# Minibinder mutations against a thiaminase-2/PQQC domain protein

The target is a thiaminase-2/PQQC domain-containing protein from the Chlorella clade.

Target sequence: MASSCAALLAANPEAWRGAIEHPFLDECQSGAIREAQFNAWLVQDGRFATEFTRFAGSMLTKAPAARLDLLLGGLGALKDELLWFAATAAKRGLPPPPGAPPHPACQRYLQFMDNAAKQPYAVHAVVFWAIERCYWEAWSSHLPMREPYHSFALRWGSPEFGAYVGELEQMADEALAAGSEAERVEAAAVFLKVCQLEREFWAMAYSEGK

Starting binder: RWAELRDELRELLEERADFSKAANFYRYLIRQADRGEAAGTDEPTADGLSFDRIRSIVDAIRAR

Backbone model:
């Protein structure tokens, strides 16, 4: 059974490809994506980021002392990201998030995060790493993009964010090594679920206005 | 040597970290360098990173 993040990636290349490659991203890269499709992604991702902040914050209740500084720094970044989403939505004339329920694909992901946050530390840490790795790799692997999407991809695909994801990977690897075999088995199952939910999230945005 | 690494990290923070994720990660690395200097060792403390680890991270970032 996989005992590291690298082993999870190596064991599941097709599932991972589905999480980080999608016509949505290809069309952002080429500029063919419709503004309505990108705006749909942006609105849902802002809602996702709000719940992801709670998900990330609950790690503090489980994490060893050695990891609190990394996690607090990550929460600081998420706070600023939420402010950025609000400002960006306003500039693009998009509705603020609290008026309507999330799209079903987004809602499934939010529910998954809520459930994963109740799991043991190793499971929680792998999900946290997988989500951030997916965001970083999806956007960084499609650079350069046509404007205006190039600026967004630089934000989410920066080398600094990639290095942060590397620290989350090390944290998750330590958690897997210290965890039980049952936790490692569950971590592998939830990793595949992240891949599925990420694929569905791209598909949700891509299907906008069909 | 920690002081030189911290100065480099502060320069990167000022020059490259326009957005929250990059800025917060550089601030994290600066705090790690402060811990290393205070401890007087290149080896990691209980909640710190080694000098070589931070050097490697910075080199990887700059290689982009």
């Amino acid at each position: 059974m996989a005992s590291s993040c690298a082993a999870l990636l190596a064991a599941n290349p097709e599932a991972w490809r589905g999480a980080i490659e999608h016509p949505f991203l290809d069309e952002c890269q080429s500029g063919a994506i419709r503004e309505a499709q990108f705006n749909a992604w942006l609105v849902q991702d802002g809602r996702f980021a709000t719940e992801f902040t709670r998900f990330a914050g609950s790690m503090l209740t489980k994490a060893p002392a050695a990891r609190l500084d990394l996690l607090l720094g990550g929460l600081g970044a998420l706070k600023d990201e939420l402010l950025w989403f609000a400002a960006t939505a306003a500039k693009r004339g998009l509705p603020p998030p609290p008026g309507a329920p999330p799209h079903p694909a987004c809602q499934r992901y939010l529910q998954f995060m809520d459930n994963a946050a109740k799991q043991p530390y190793a499971v929680h840490a792998v999900v946290f790493w997988a989500i951030e790795r997916c965001y970083w790799e999806a956007w960084s692997s499609h650079l350069p993009m046509r404007e205006p999407y190039h600026s967004f991809a630089l934000r989410w695909g920066s080398p600094e964010f990639g290095a942060y994801v590397g620290e989350l990977e090390q944290m998750a690897d330590e958690a897997l090594a210290a965890g039980s075999e049952a936790e490692r088995v569950e971590a592998a199952a939830v990793f595949l679920k992240v891949c599925q939910l990420e694929r569905e999230f791209w598909a949700m945005a891509y299907s906008e206005g069909k | 040597r920690w002081a030189e690494l911290r100065d480099e990290l502060r320069e990167l923070l000022e020059e490259r970290a326009d957005f929250s994720k990059a800025a917060n990660f550089y601030r994290y690395l600066i705090r790690q360098a402060d811990r290393g200097e205070a401890a007087g060792t290149d080896e990691p403390t209980a909640d710190g990173l080694s000098f070589d680890r931070i050097r490697s991270i910075v080199d990887a970032i700059r290689a982009r």

All structures and binding effects are a model's predictions, not measurements.

## 1. K21->Y

Binder K21, in helix 2, packs against target A77 and F161 and forms a salt bridge with E132. K21->Y is predicted to favor binding and becomes the current lead. Tyrosine hydrogen-bonds to E132 and adds contacts with L78, E81 and Y164, suggesting that its broader side chain fills the site better.

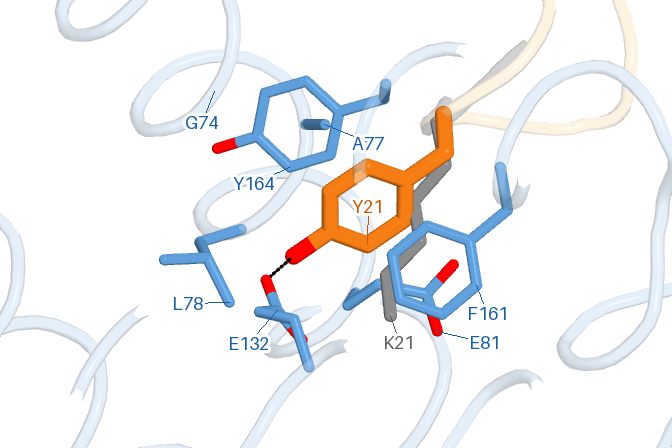
K21->Y near target A77, E132, F161 and Y164, with the old side chain gray, the new one orange and target residues blue. Only one of the repeated predictions is pictured each time, with dashes for its possible hydrogen bonds; only those that persist from model to model count as bonds in the text.

## 2. R16->E

In binder helix 1, R16 forms a salt bridge with target E160. The R16->E variant is predicted to bind less strongly and is dropped. The pose shifts, likely because two negative charges now face each other.

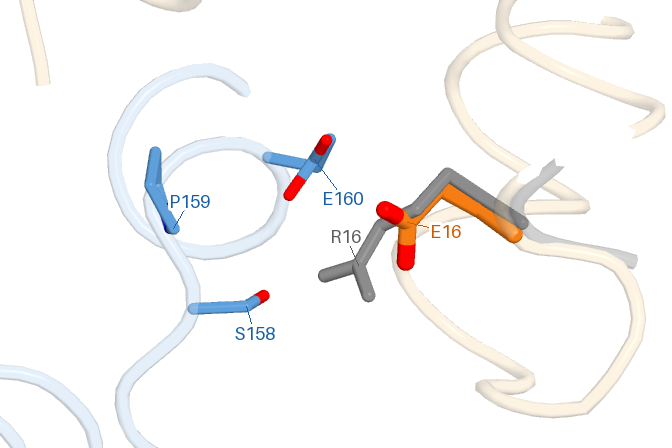
R16->E beside target E160.

## 3. Y26->R

Binder Y26, in helix 2, packs against target E160 and hydrogen-bonds to it. The Y26->R form is predicted to grip far less tightly and is discarded. Arginine makes a salt bridge with E160, but charge pairing apparently cannot replace tyrosine's combination of ring and hydroxyl.

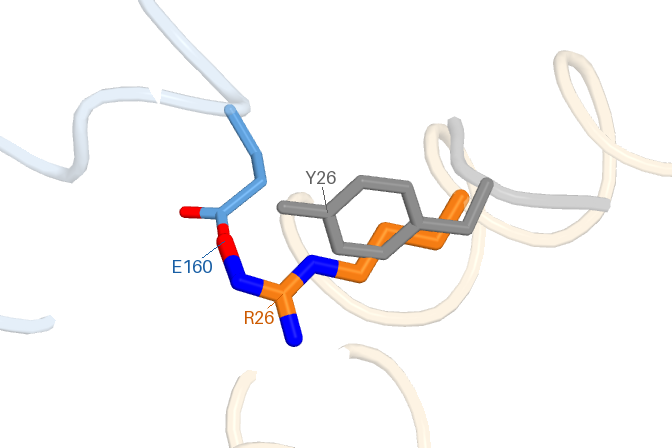
Y26->R beside target E160.

## 4. Y28->V and R31->N

In binder helix 2, Y28 rests against target D69 and L70, and R31 salt-bridges to D69. With both mutated, predicted binding is about level, and the current lead stays. V28 keeps the packing, while N31 only grazes D69. A hydrogen bond from binder Q32 to D69 may compensate.

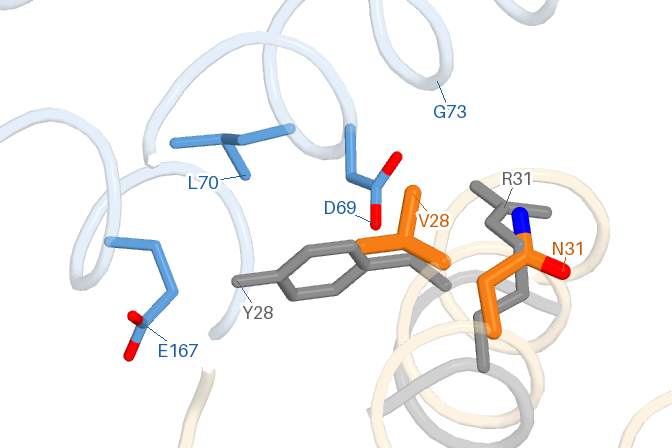
Y28->V and R31->N near target D69 and L70.

## 5. Y21->R

Binder Y21 hydrogen-bonds to target E132 and contacts A77, L78, E81, F161 and Y164. Y21->R has a roughly neutral predicted influence on binding, so tyrosine stays. Arginine salt-bridges to E132 and packs against F161. Its flat, polar tip may suit this site as tyrosine's ring does, and better than lysine's small amine.

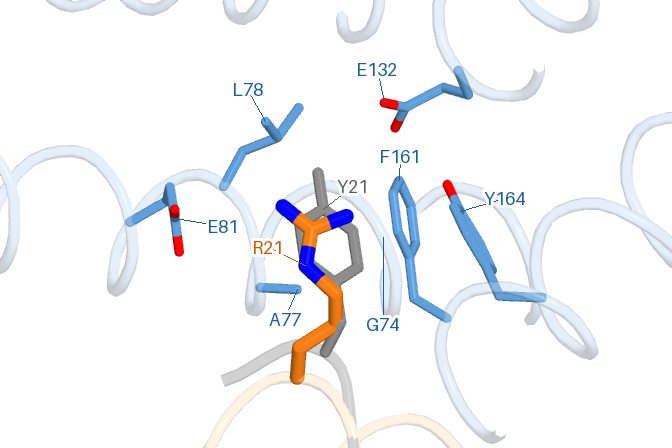
Y21->R near target E132 and F161.

## 6. N24->D and Y28->F

In binder helix 2, N24 touches target A77, and Y28 touches D69 and L70. The double variant is expected to bind less strongly and is set aside. It docks differently, with F28 against target L60 and T61 and D24 grazing S58 and T61. The two mutations' effects cannot be separated here.

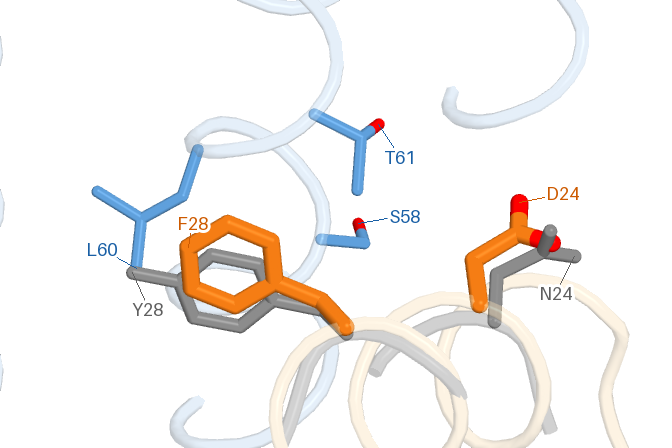
N24->D and Y28->F near target S58, L60 and T61, with the old binder laid onto the new pose.

## 7. S20->P and I61->M

Binder S20, in helix 2, contacts target A77 and D80 and hydrogen-bonds to E81. Binder I61, in helix 3, lies against P159, E160 and A163. This form is expected to grip less tightly and is dropped. P20 touches D80 and R155 but lacks the hydrogen bond, and M61 loses A163. Either loss could contribute.

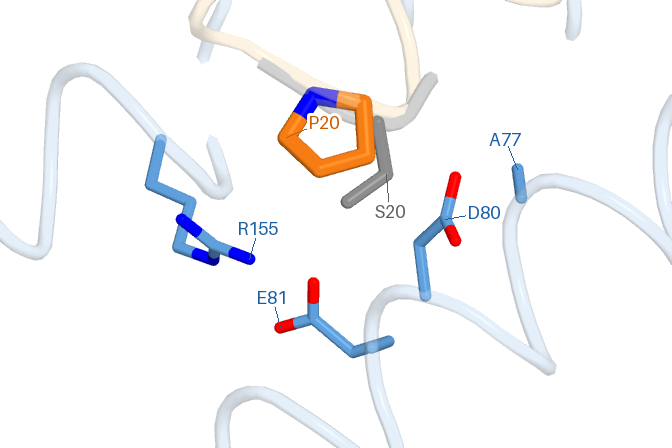
S20->P near target A77, D80, E81 and R155.

## 8. A22->L

Binder A22, in helix 2, sits against target E160. With A22->L, predicted binding falls, and alanine stays. Leucine still touches E160, but binder S20 loses its packing on A77 and D80, and Y21 trades L78 for R155. The added bulk probably displaces these neighbors.

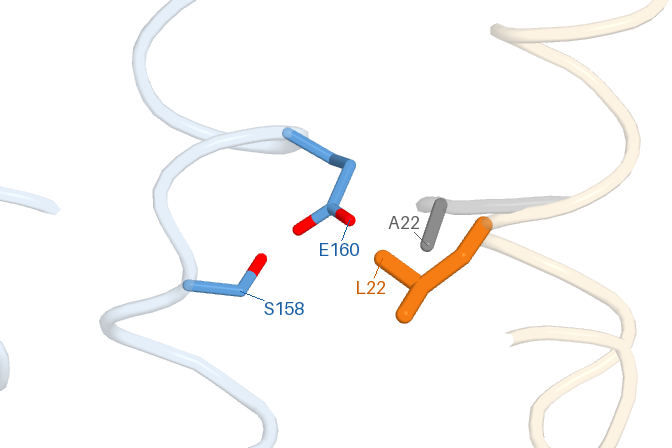
A22->L near target S158 and E160.

## 9. N24->E and R53->Q

Binder N24 touches target A77, and R53, in helix 3, salt-bridges to target E167. The pair is predicted to disfavor binding strongly and is discarded. E24 contacts G76, while Q53 makes no stable contact. Both the lost salt bridge and the added acid near target D80 are plausible causes.

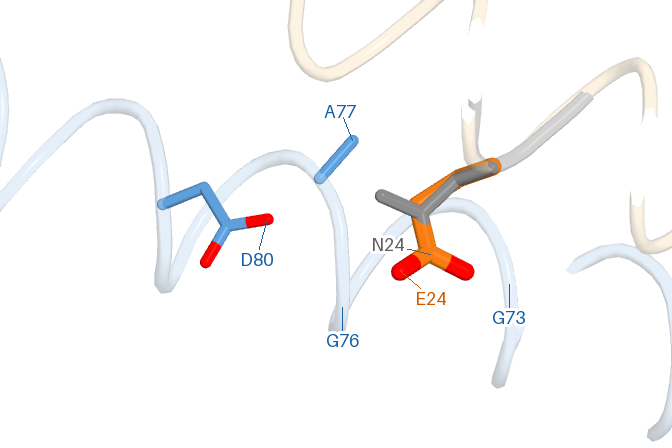
N24->E near target G76, A77 and D80.

## 10. Y26->F

Binder Y26 offers target E160 both a ring and a hydroxyl. The Y26->F variant is predicted to bind far less strongly and is dropped. The ring still packs, but the hydrogen bond is gone, and binder I61 loses target P159. Given the arginine result, the position seems to need ring and hydroxyl together.

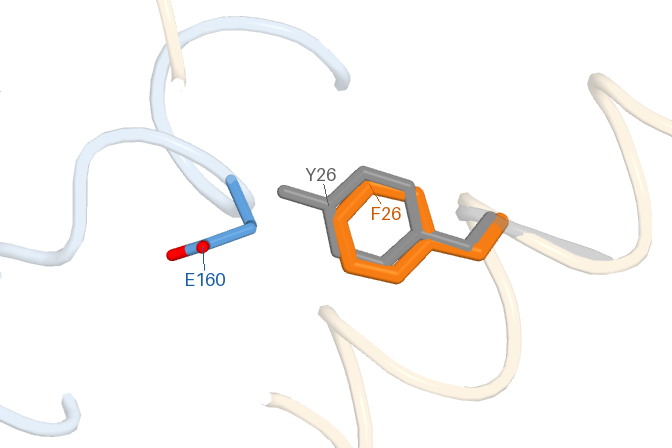
Y26->F beside target E160.

## 11. F19->N and D34->E

Binder F19, in the loop before helix 2, only brushes target R155, and D34, in helix 2, has no stable target contact. The doubly mutated form is predicted to grip more tightly and becomes the current lead.

N19 only grazes R155 and S158, and E34 still makes no stable contact. Elsewhere, Y21 loses target L78, but hydrogen bonds appear from the binder's D18 backbone to target R155, and from S20 and R31 to the backbones of target E81 and D69, respectively. The gain may be indirect, and neither mutation can be credited alone.

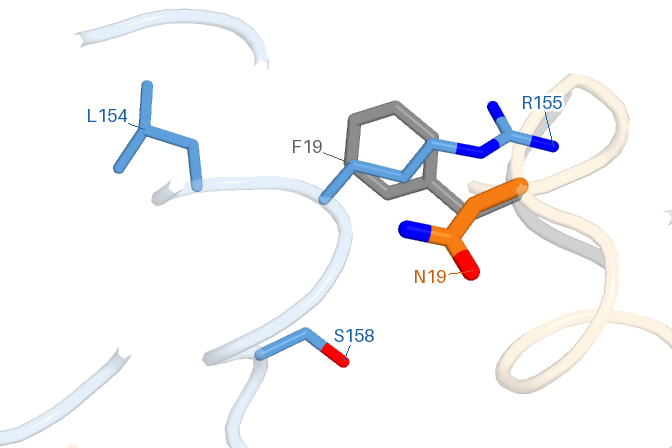
F19->N near target L154, R155 and S158.

## 12. Y28->I and R35->Y

In binder helix 2, Y28 packs against target D69 and L70, and R35 salt-bridges to D69. Predicted binding drops sharply with this pair, and the current lead stays. I28 trades L70 for G73, Y35 has no stable contact, and binder R31 loses its bond to D69's backbone. Weaker anchoring at D69 is a likely cause, though neither mutation is tested alone.

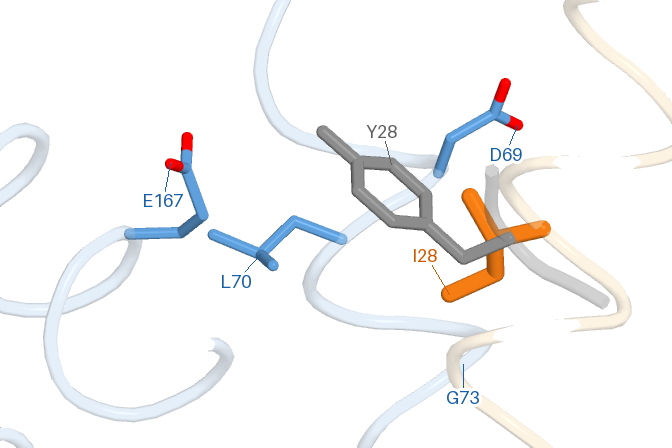
Y28->I near target D69, L70 and G73.

## 13. I57->L

Binder I57, in helix 3, lies just within reach of target A163 and E167. I57->L is predicted to have little influence on binding and is not retained. Leucine makes the same marginal contacts, so the similar side chains seem interchangeable here.

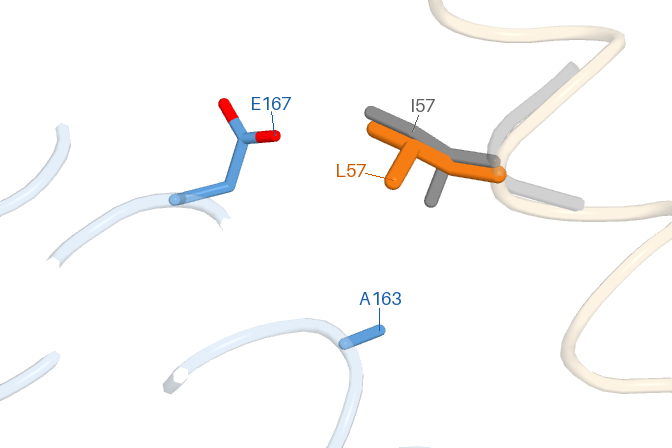
I57->L near target A163 and E167.

## 14. N24->D

In the current lead, binder N24 packs against target G76 and A77 and hydrogen-bonds to D80. The N24->D variant is computed to bind far less strongly and is dropped. Aspartate keeps only A77, and binder D18 and S20 also lose contacts. Replacing a hydrogen-bond donor with an acid likely repels D80, consistent with both earlier candidates carrying an acid here.

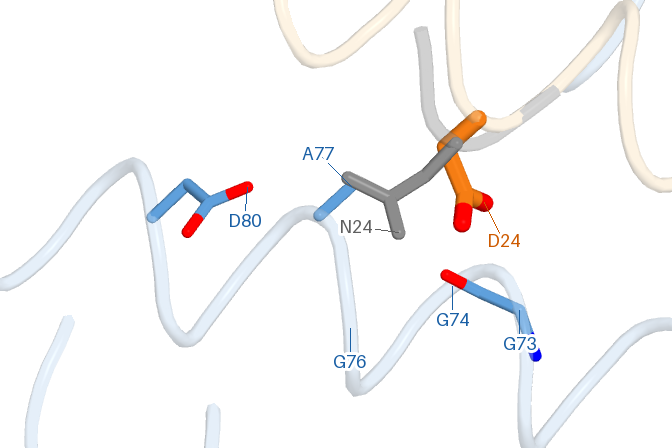
N24->D near target G76, A77 and D80.

## 15. F25->N

Binder F25, in helix 2, packs against target A163, Y164 and E167. The F25->N form is expected to grip far less tightly and is discarded. The model cannot place it reliably on the target, suggesting that the ring is a hydrophobic anchor that a small amide cannot replace.

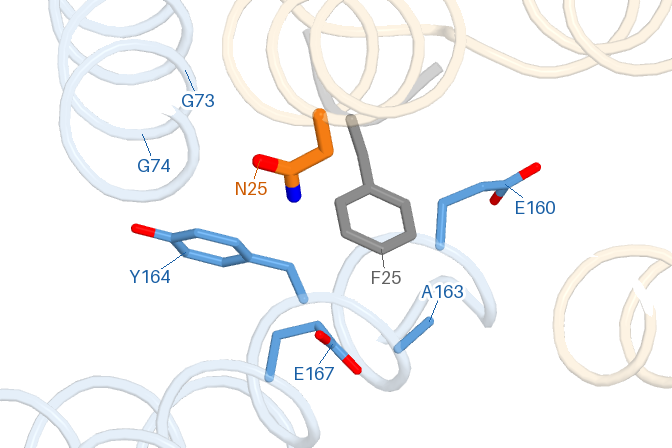
F25->N near target A163, Y164 and E167, with the variant laid onto the earlier pose.

## 16. I61->S

Binder I61 covers target P159, E160 and A163. With I61->S, predicted binding goes down, so isoleucine stays. Serine hardly reaches these residues and is probably too small and polar for the patch.

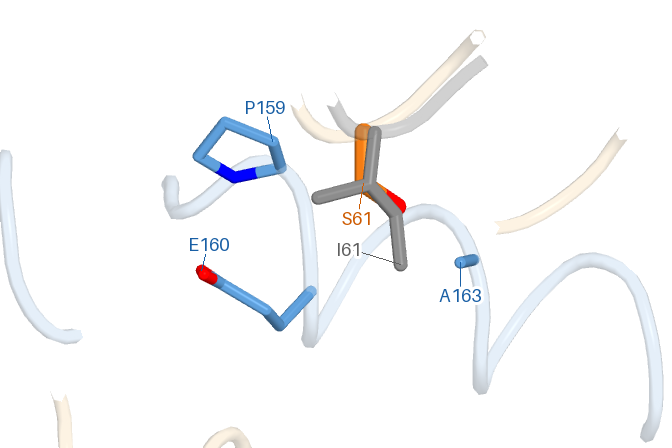
I61->S near target P159, E160 and A163.

## 17. S20->K and R64->F

Binder S20 now packs against target A77, D80 and E81 and hydrogen-bonds to E81 and R155. R64, at the binder's C-terminus, touches target P159. The pair is predicted to disfavor binding strongly and is dropped. No reliable pose emerges. Lysine may be too long for serine's close-fitting site, but R64->F could also contribute.

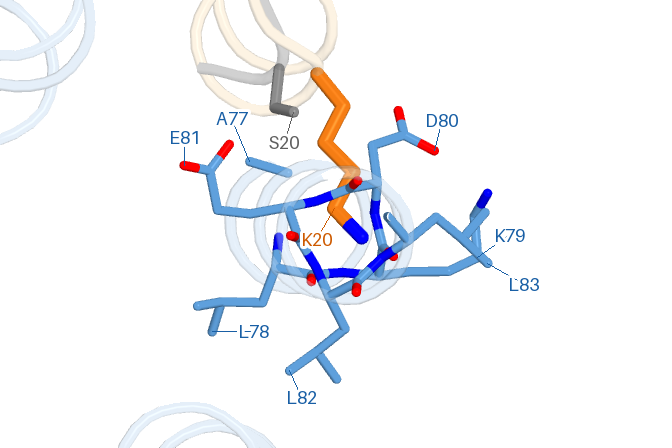
S20->K near target A77, D80 and E81, with the variant laid onto the earlier pose.

## 18. I61->F

Binder I61 presents a branched aliphatic side chain to target P159, E160 and A163. The I61->F variant is predicted to bind far less strongly and is discarded. Phenylalanine touches the same residues, so the contacts do not explain the drop. With the serine and methionine candidates, this hints that isoleucine's particular size and shape matter.

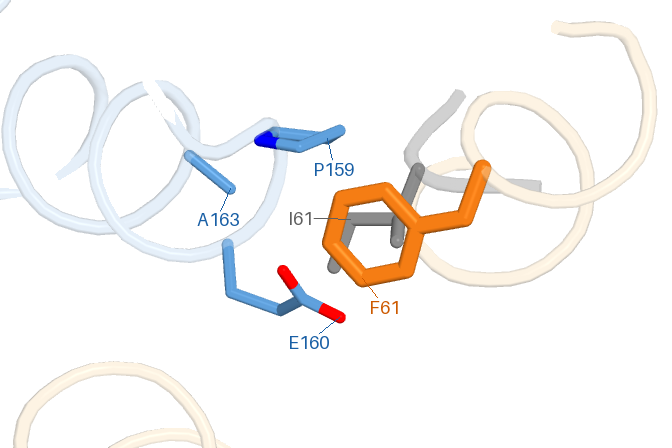
I61->F near target P159, E160 and A163.

## What the predictions favor

The best design is candidate 11, carrying F19->N, K21->Y and D34->E. Its interface is modelled with confidence, and its predicted binding is far better than the starting binder's.

Final binder: RWAELRDELRELLEERADNSYAANFYRYLIRQAERGEAAGTDEPTADGLSFDRIRSIVDAIRAR

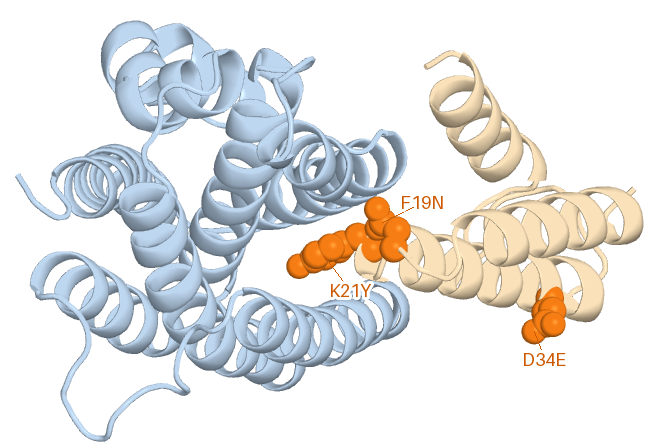
The final complex, with the target pale blue, the binder pale orange and the mutated side chains as orange spheres.

Binder helix 2 carries most of the interface. The predictions favor an aromatic anchor, F25, against target A163 and Y164, and tyrosine or arginine at binder position 21 to reach E132 and F161. Target E160 is best met by the binder's Y26 with its hydroxyl, positively charged R16 and small A22. Isoleucine at binder position 61 suits the patch around P159 and A163.

Near target D80 and E81, the predictions favor small, neutral hydrogen-bond donors, N24 and probably S20. Binder R35 and R53 are worth keeping opposite target D69 and E167, although both are changed only in pairs. Binder positions 28 and 31 tolerate valine and asparagine together, and position 57 tolerates leucine.

The changes to avoid are acids at binder positions 16 and 24, leucine's bulk at 22, loss of the ring at 25 or the tyrosine at 26, and a much smaller or aromatic side chain at 61.